Q: The target is a DUF1353 domain-containing protein from Pseudomonadota.

Target sequence: MPFLTELKLRPSDGDKWRLLDHLVYETNDGDLVVVPPSFPTDLASIPRPLRLLYPVHGAHTRAAVIHDYLYHTKEIDDDPITRKEADQIFYEAMRWLGVRWSKAKTIYFAVRIGGWASW

Starting binder: MLHMVIYPENKMLDAIREFFAVHKKYGFRLPKRLQELKNAIIYNYQMHIIYKAEYEKEVRRELGLN

A model of the two together, with the target as the first chain:
């Protein structure tokens, strides 16, 4: 399992959430993405209708947190990454979490097309 | 009891820092060491969560909460 820790969130103002503990994810390349406690996320990679169908601990929620964090820092351990690399990590994390390949690909292509606006 | 919560969290963070130091200096040429560090992250995270839960139960008990 590439997630070395569990995702624990508390609700914040509006549609935002905050991590209660570190979320540590090992990428397919063997890097660690470490999301610190109190990192705010609006789960922007999860459309509002899907949030009604997927609870906070849903299959793709951890991947969305990783993706939001990579878009925020634009790096892994002080080494810059490209938006494409961040989006690829998002895709692989969704697949590890059991998101069907067609849904994961659809979400991946959506962020490839529109994610530049958030980068 | 609080030291039992904080100590494993600090050990987890130390293992993360060491992972990045090993990766920066050697890349992935020390796979056994990197695996040991990942195992340390997992173990110390689990200890932190366990002791945090025990600490929170103790605090609720002392305050008379159920």

A: All structures and binding effects here are computed and would need experiments to confirm them.

Q: H23, in the binder's first helix, hydrogen-bonds to target D31. Characterise the predicted effect of H23L on binding.

A: Very unfavourable: no reliable complex emerges. Leucine's side chain cannot hydrogen-bond, so the aspartate probably loses a useful partner.

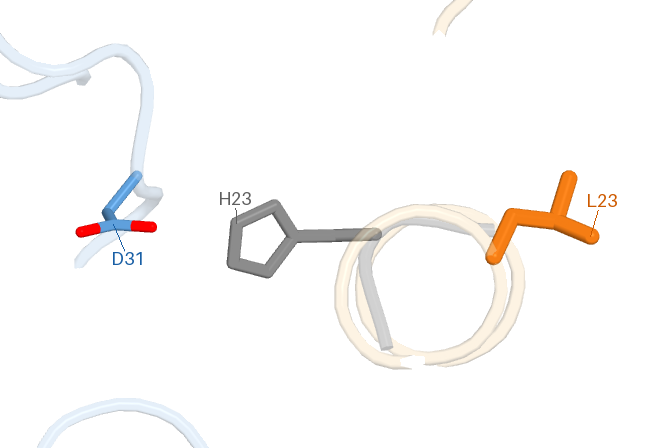
H23L overlaid on the parent's pose near target D31, with the old side chain gray, the new one orange and target residues blue. The close-ups each come from a single predicted structure, whose polar contacts are dashed; the text counts only contacts that most of the models share.

Q: I49, in the second helix, rests against target D21. Is predicted binding lost with I49L?

A: Yes, it declines. Leucine only grazes target E6, K8 and D21, although binder K24 gains a hydrogen bond to the target's D77 backbone. Isoleucine, which branches nearer the backbone, may fit more snugly.

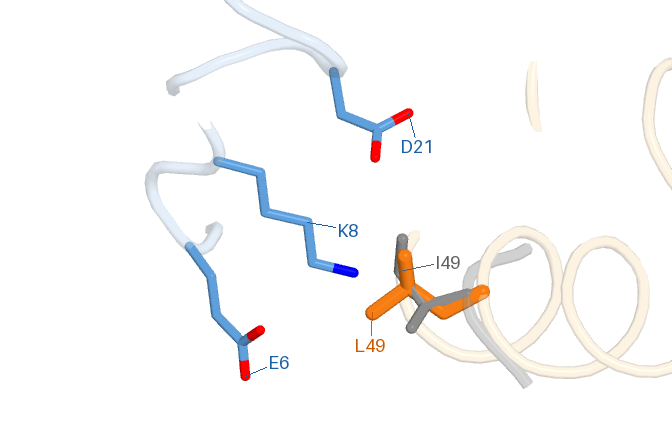
I49L beside target E6, K8 and D21.

Q: Binder K24 just brushes target D77 and D78. Determine whether modelled binding rises after K24Q.

A: No, it falls steeply, leaving the placement uncertain. Such faint contacts hardly explain that, but a positive charge may matter near this acidic loop.

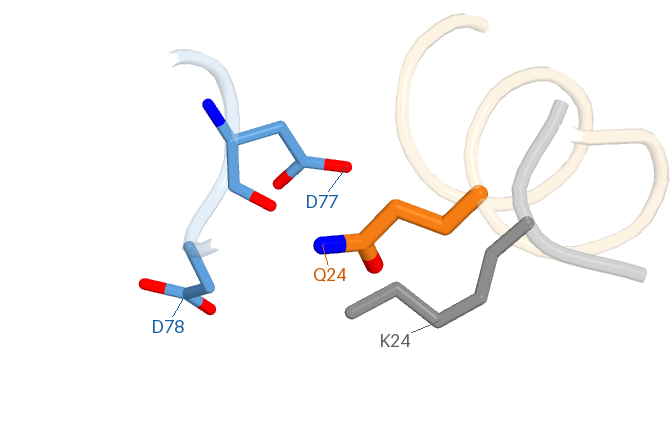
K24Q overlaid on the parent's pose near target D77 and D78.

Q: Binder E9 skims target H22, while second-helix K38 lies against target L4 and salt-bridges to E26. How would you describe the predicted impact of E9L+K38L?

A: Strongly negative, with no dependable pose. Leucine cannot form the salt bridge, a plausible cause, though either replacement could be responsible.

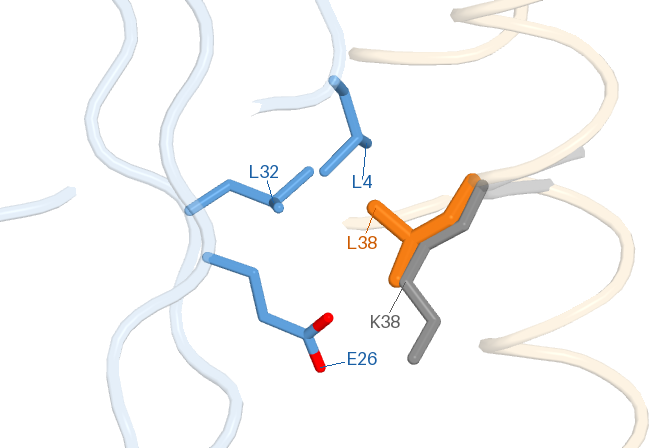
K38L overlaid on the parent's pose near target L4, E26 and L32.

Q: In the first helix, I16 touches target V34, and F20 touches L32, V34 and D77. What does I16T+F20W do to predicted affinity?

A: It lowers it sharply, and no convincing complex forms. Threonine brings polarity to a greasy patch and tryptophan adds bulk; their effects cannot be separated here.

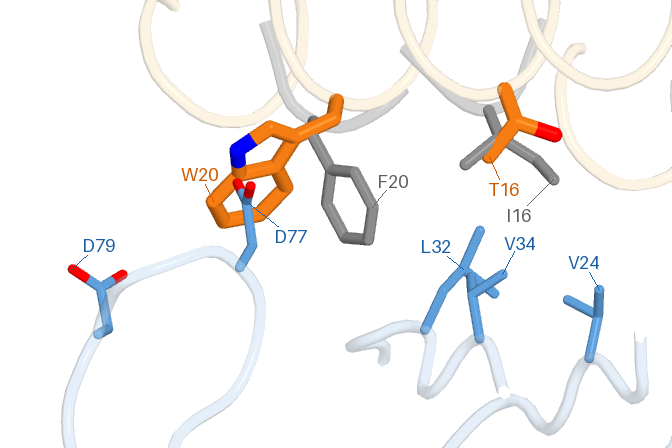
I16T+F20W overlaid on the parent's pose near target V24, L32, V34, D77 and D79.

Q: Binder I42 shares target L4 with K38, the partner of E26. Is K38V+I42L a predicted upgrade over the parent?

A: No, it's a large downgrade, without a trustworthy pose. Losing the salt bridge is again a suspect, but so is altered packing around L4.

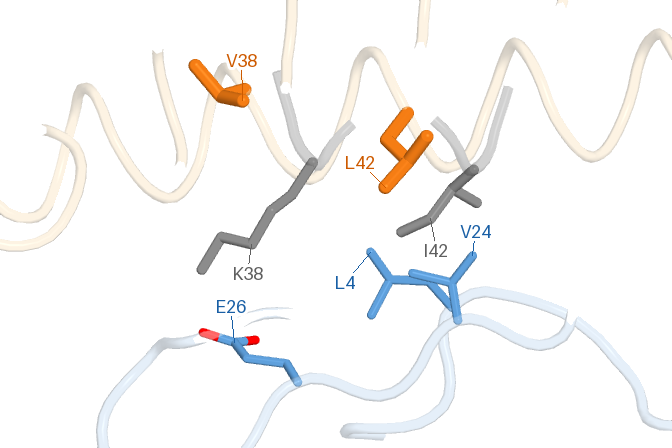
K38V+I42L overlaid on the parent's pose near target L4, V24 and E26.

Q: Binder L13 leans on target H22, and K52, late in the second helix, salt-bridges to D21. Characterise the expected effect of L13I+K52Y.

A: Very unfavourable: the binder finds no clear placement. Tyrosine lacks the charge to pair with D21, and isoleucine may sit differently against H22. Either could contribute.

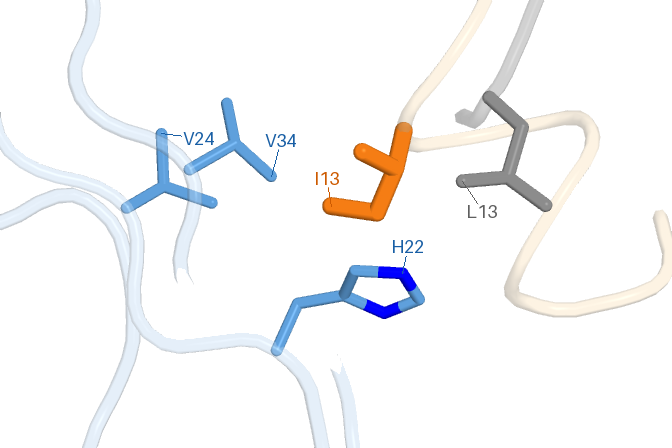
L13I beside target H22, V24 and V34.

Q: Binder F19 and F20 both cover target L32, with F20 also reaching V34 and D77. Is predicted binding lost with F19K+F20M?

A: Yes, it declines badly, and the pose becomes unreliable. A charged lysine beside hydrophobic L32 may be costly, but this pair cannot assign blame.

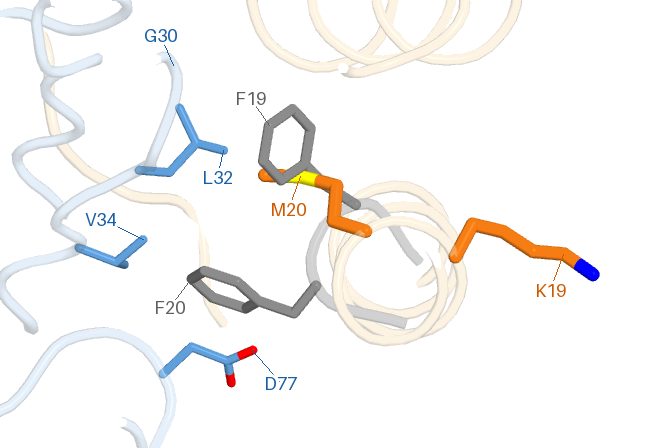
F19K+F20M overlaid on the parent's pose near target G30, L32, V34 and D77.

Q: Determine whether computed binding rises after F20V alone, at that same contact with target L32, V34 and D77.

A: No, it falls a long way, with no credible complex. Valine is probably too short to span the patch. The starting binder is still the parent.

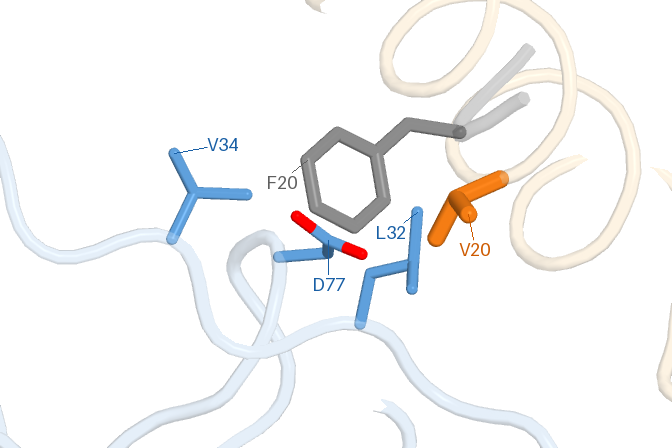
F20V beside target L32, V34 and D77.

Q: Neither P8 in the first helix nor A53 in the second has a lasting target contact. How would you describe the predicted impact of P8Y+A53E?

A: Positive, and this design becomes the parent. E53 salt-bridges to target K8, while Y8 makes no stable contact and binder E9 comes close to the like-charged target D21. The new bridge may help, as might removing a proline from a helix; neither replacement is tested alone.

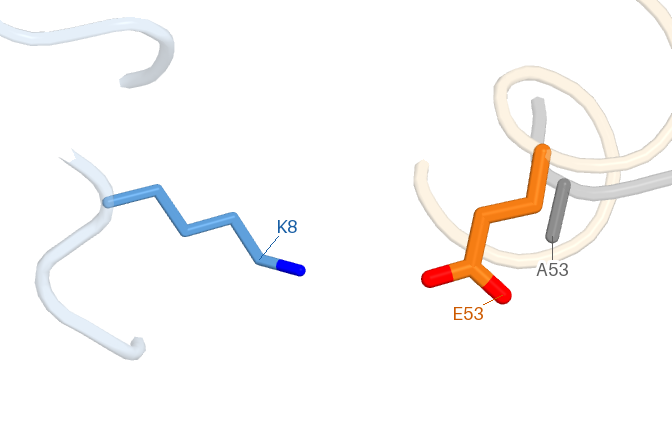
A53E beside target K8.

Q: R33, in the second helix, has no consistent contact with the target. What does R33K do to expected affinity?

A: Nothing meaningful; it holds steady. Lysine keeps the charge and likewise stays clear of the target. The parent retains R33.

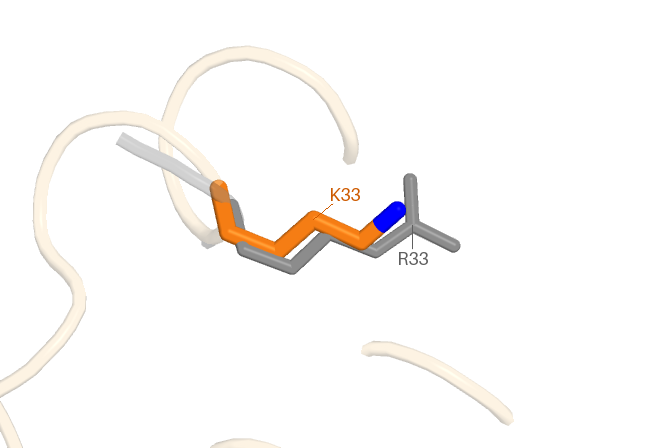
R33K, with no target residue near enough to draw.

Q: The parent still has F20 against target L32, V34 and D77. Is F20M a predicted upgrade?

A: Yes, it's an upgrade, and it carries forward. Methionine keeps L32 and D77 but releases V34. Binder H23 gains a hydrogen bond to the target's D29 backbone and contact with G30, K24 gains a salt bridge to D79, and E9's close approach to D21 disappears. A long, flexible side chain may let the helix settle better. This casts suspicion on F19K in the earlier pair, although the parent differed then.

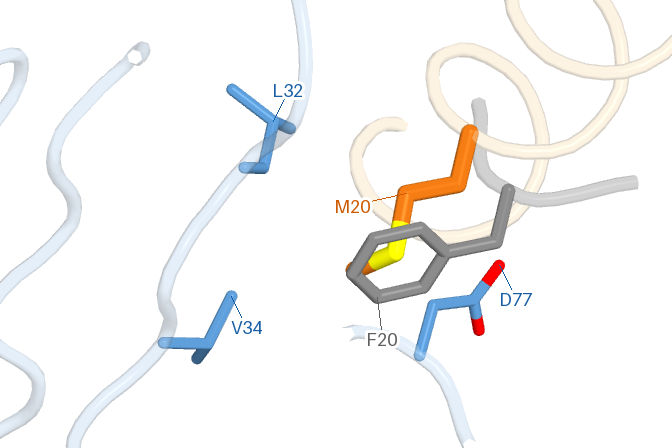
F20M beside target L32, V34 and D77.

Q: Binder M20 now touches target L32 and D77. Characterise the modelled effect of M20W.

A: Unfavourable: binding suffers. Tryptophan touches target L32, V34 and D77 and hydrogen-bonds to the L32 backbone, but binder H23 loses its bond to D29. The rigid ring may shift the helix, so extra local contact need not help overall.

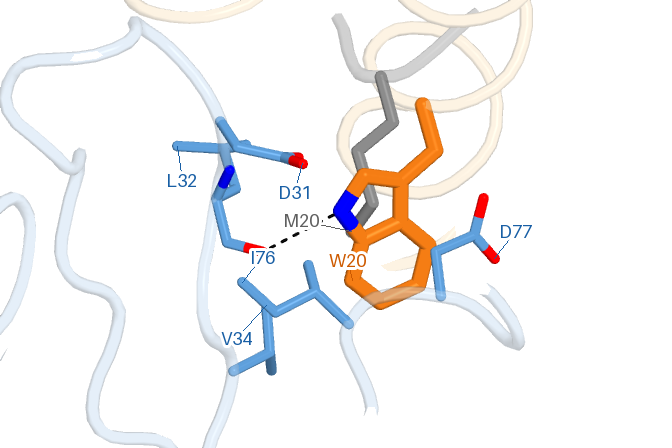
M20W beside target D31, L32, V34, I76 and D77.

Q: Binder F19 sits on target L32. Is predicted binding lost with F19W?

A: No, it's preserved at about the same level. Tryptophan keeps L32, reaches target E26 and hydrogen-bonds to the G30 backbone, while binder K38 stops packing against E26. Gains and losses may cancel, and the parent keeps F19.

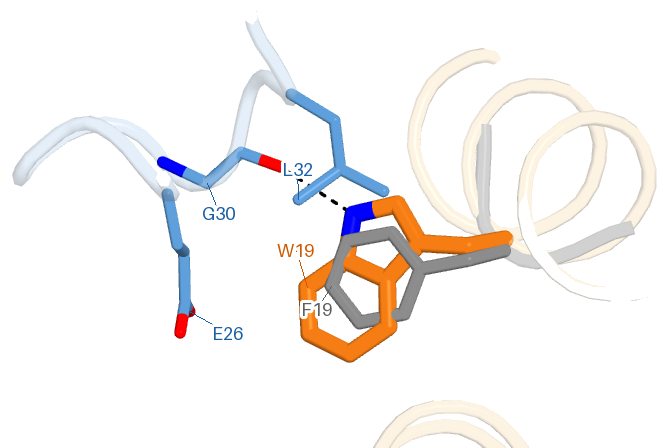
F19W beside target E26, G30 and L32.

Q: Binder E9 now rests on target H22, and K52 pairs with D21 and hydrogen-bonds to the L20 backbone. Determine whether expected binding rises after E9Q+K52Y.

A: No, it falls. Glutamine keeps H22, but tyrosine has no lasting target contact. Binder I49 also loses D21, and E53 loses its bridge to K8. That suggests K52 helps anchor this end of the helix, though E9Q may contribute.

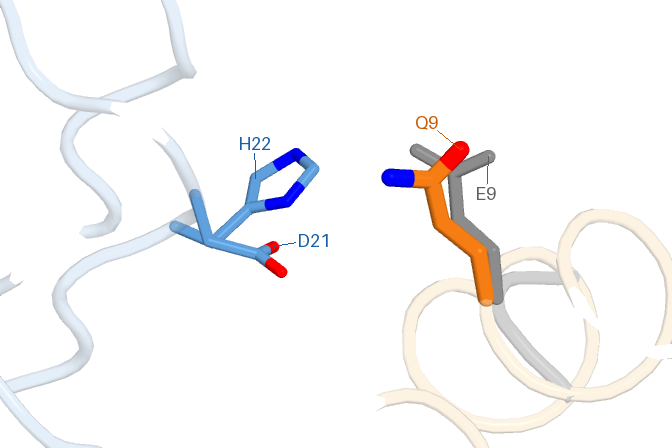
E9Q beside target D21 and H22.

Q: Binder E9 contacts target H22, and I16 lies across L32 and V34. How would you describe the predicted impact of E9Y+I16L?

A: Strongly negative. Tyrosine touches target D21 and hydrogen-bonds to H22's side chain and backbone, while leucine trades L32 for V24. Binder K24 gains a bridge to D78 and Y45 a hydrogen bond to D21. However, binder M12 loses H22, H23 loses its D29 bond and G30 contact, and K52 nears the like-charged target K8. The binder seems to be reseated less favourably, through either replacement or both.

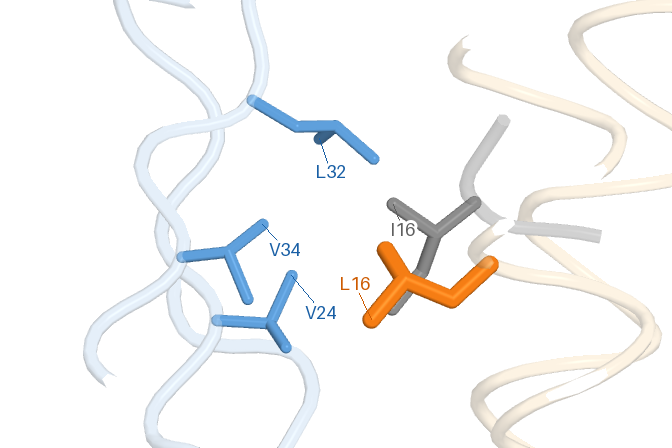
I16L beside target V24, L32 and V34.

Q: Which design is best overall?

A: The one carrying P8Y+F20M+A53E. It has a confidently modelled interface and is predicted to bind far better than the start.

Final binder: MLHMVIYYENKMLDAIREFMAVHKKYGFRLPKRLQELKNAIIYNYQMHIIYKEEYEKEVRRELGLN

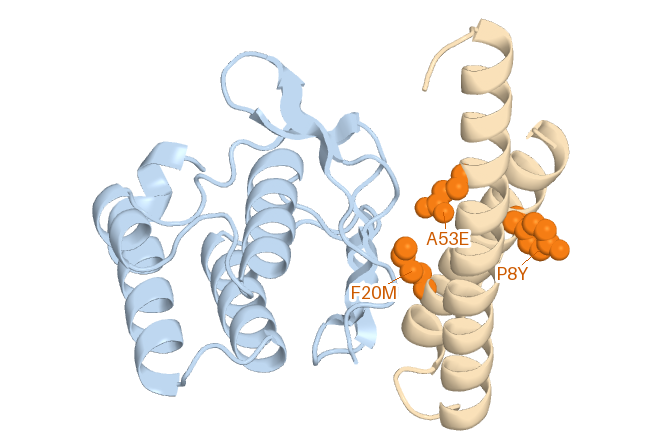
The final complex, with the target pale blue, the binder pale orange and side chains that differ from the start as orange spheres.

Q: What does this target want from a binder?

A: The predictions favor hydrophobic packing bordered by complementary polar groups. In the first helix, I16, F19 and M20 cover the target's L32 and V34 strand, while E9, M12 and L13 meet H22. Position 20 does best with flexible methionine, and position 19 accepts phenylalanine or tryptophan. Position 23 favors hydrogen-bonding histidine near target D29 to D31, and position 24 a positive charge facing D77 and D79.

In the second helix, K38, I41 and I42 surround target L4, and Y45 bonds to the E6 backbone. Binder H48, I49 and K52 gather around target D21. Designs fare best with lysines at 38 and 52 facing target E26 and D21, and glutamate at 53 facing K8, though that evidence comes from paired replacements.

The predictions argue against removing those charges or the lysine at 24, against leucine at 23 or 49, and against valine or tryptophan at 20.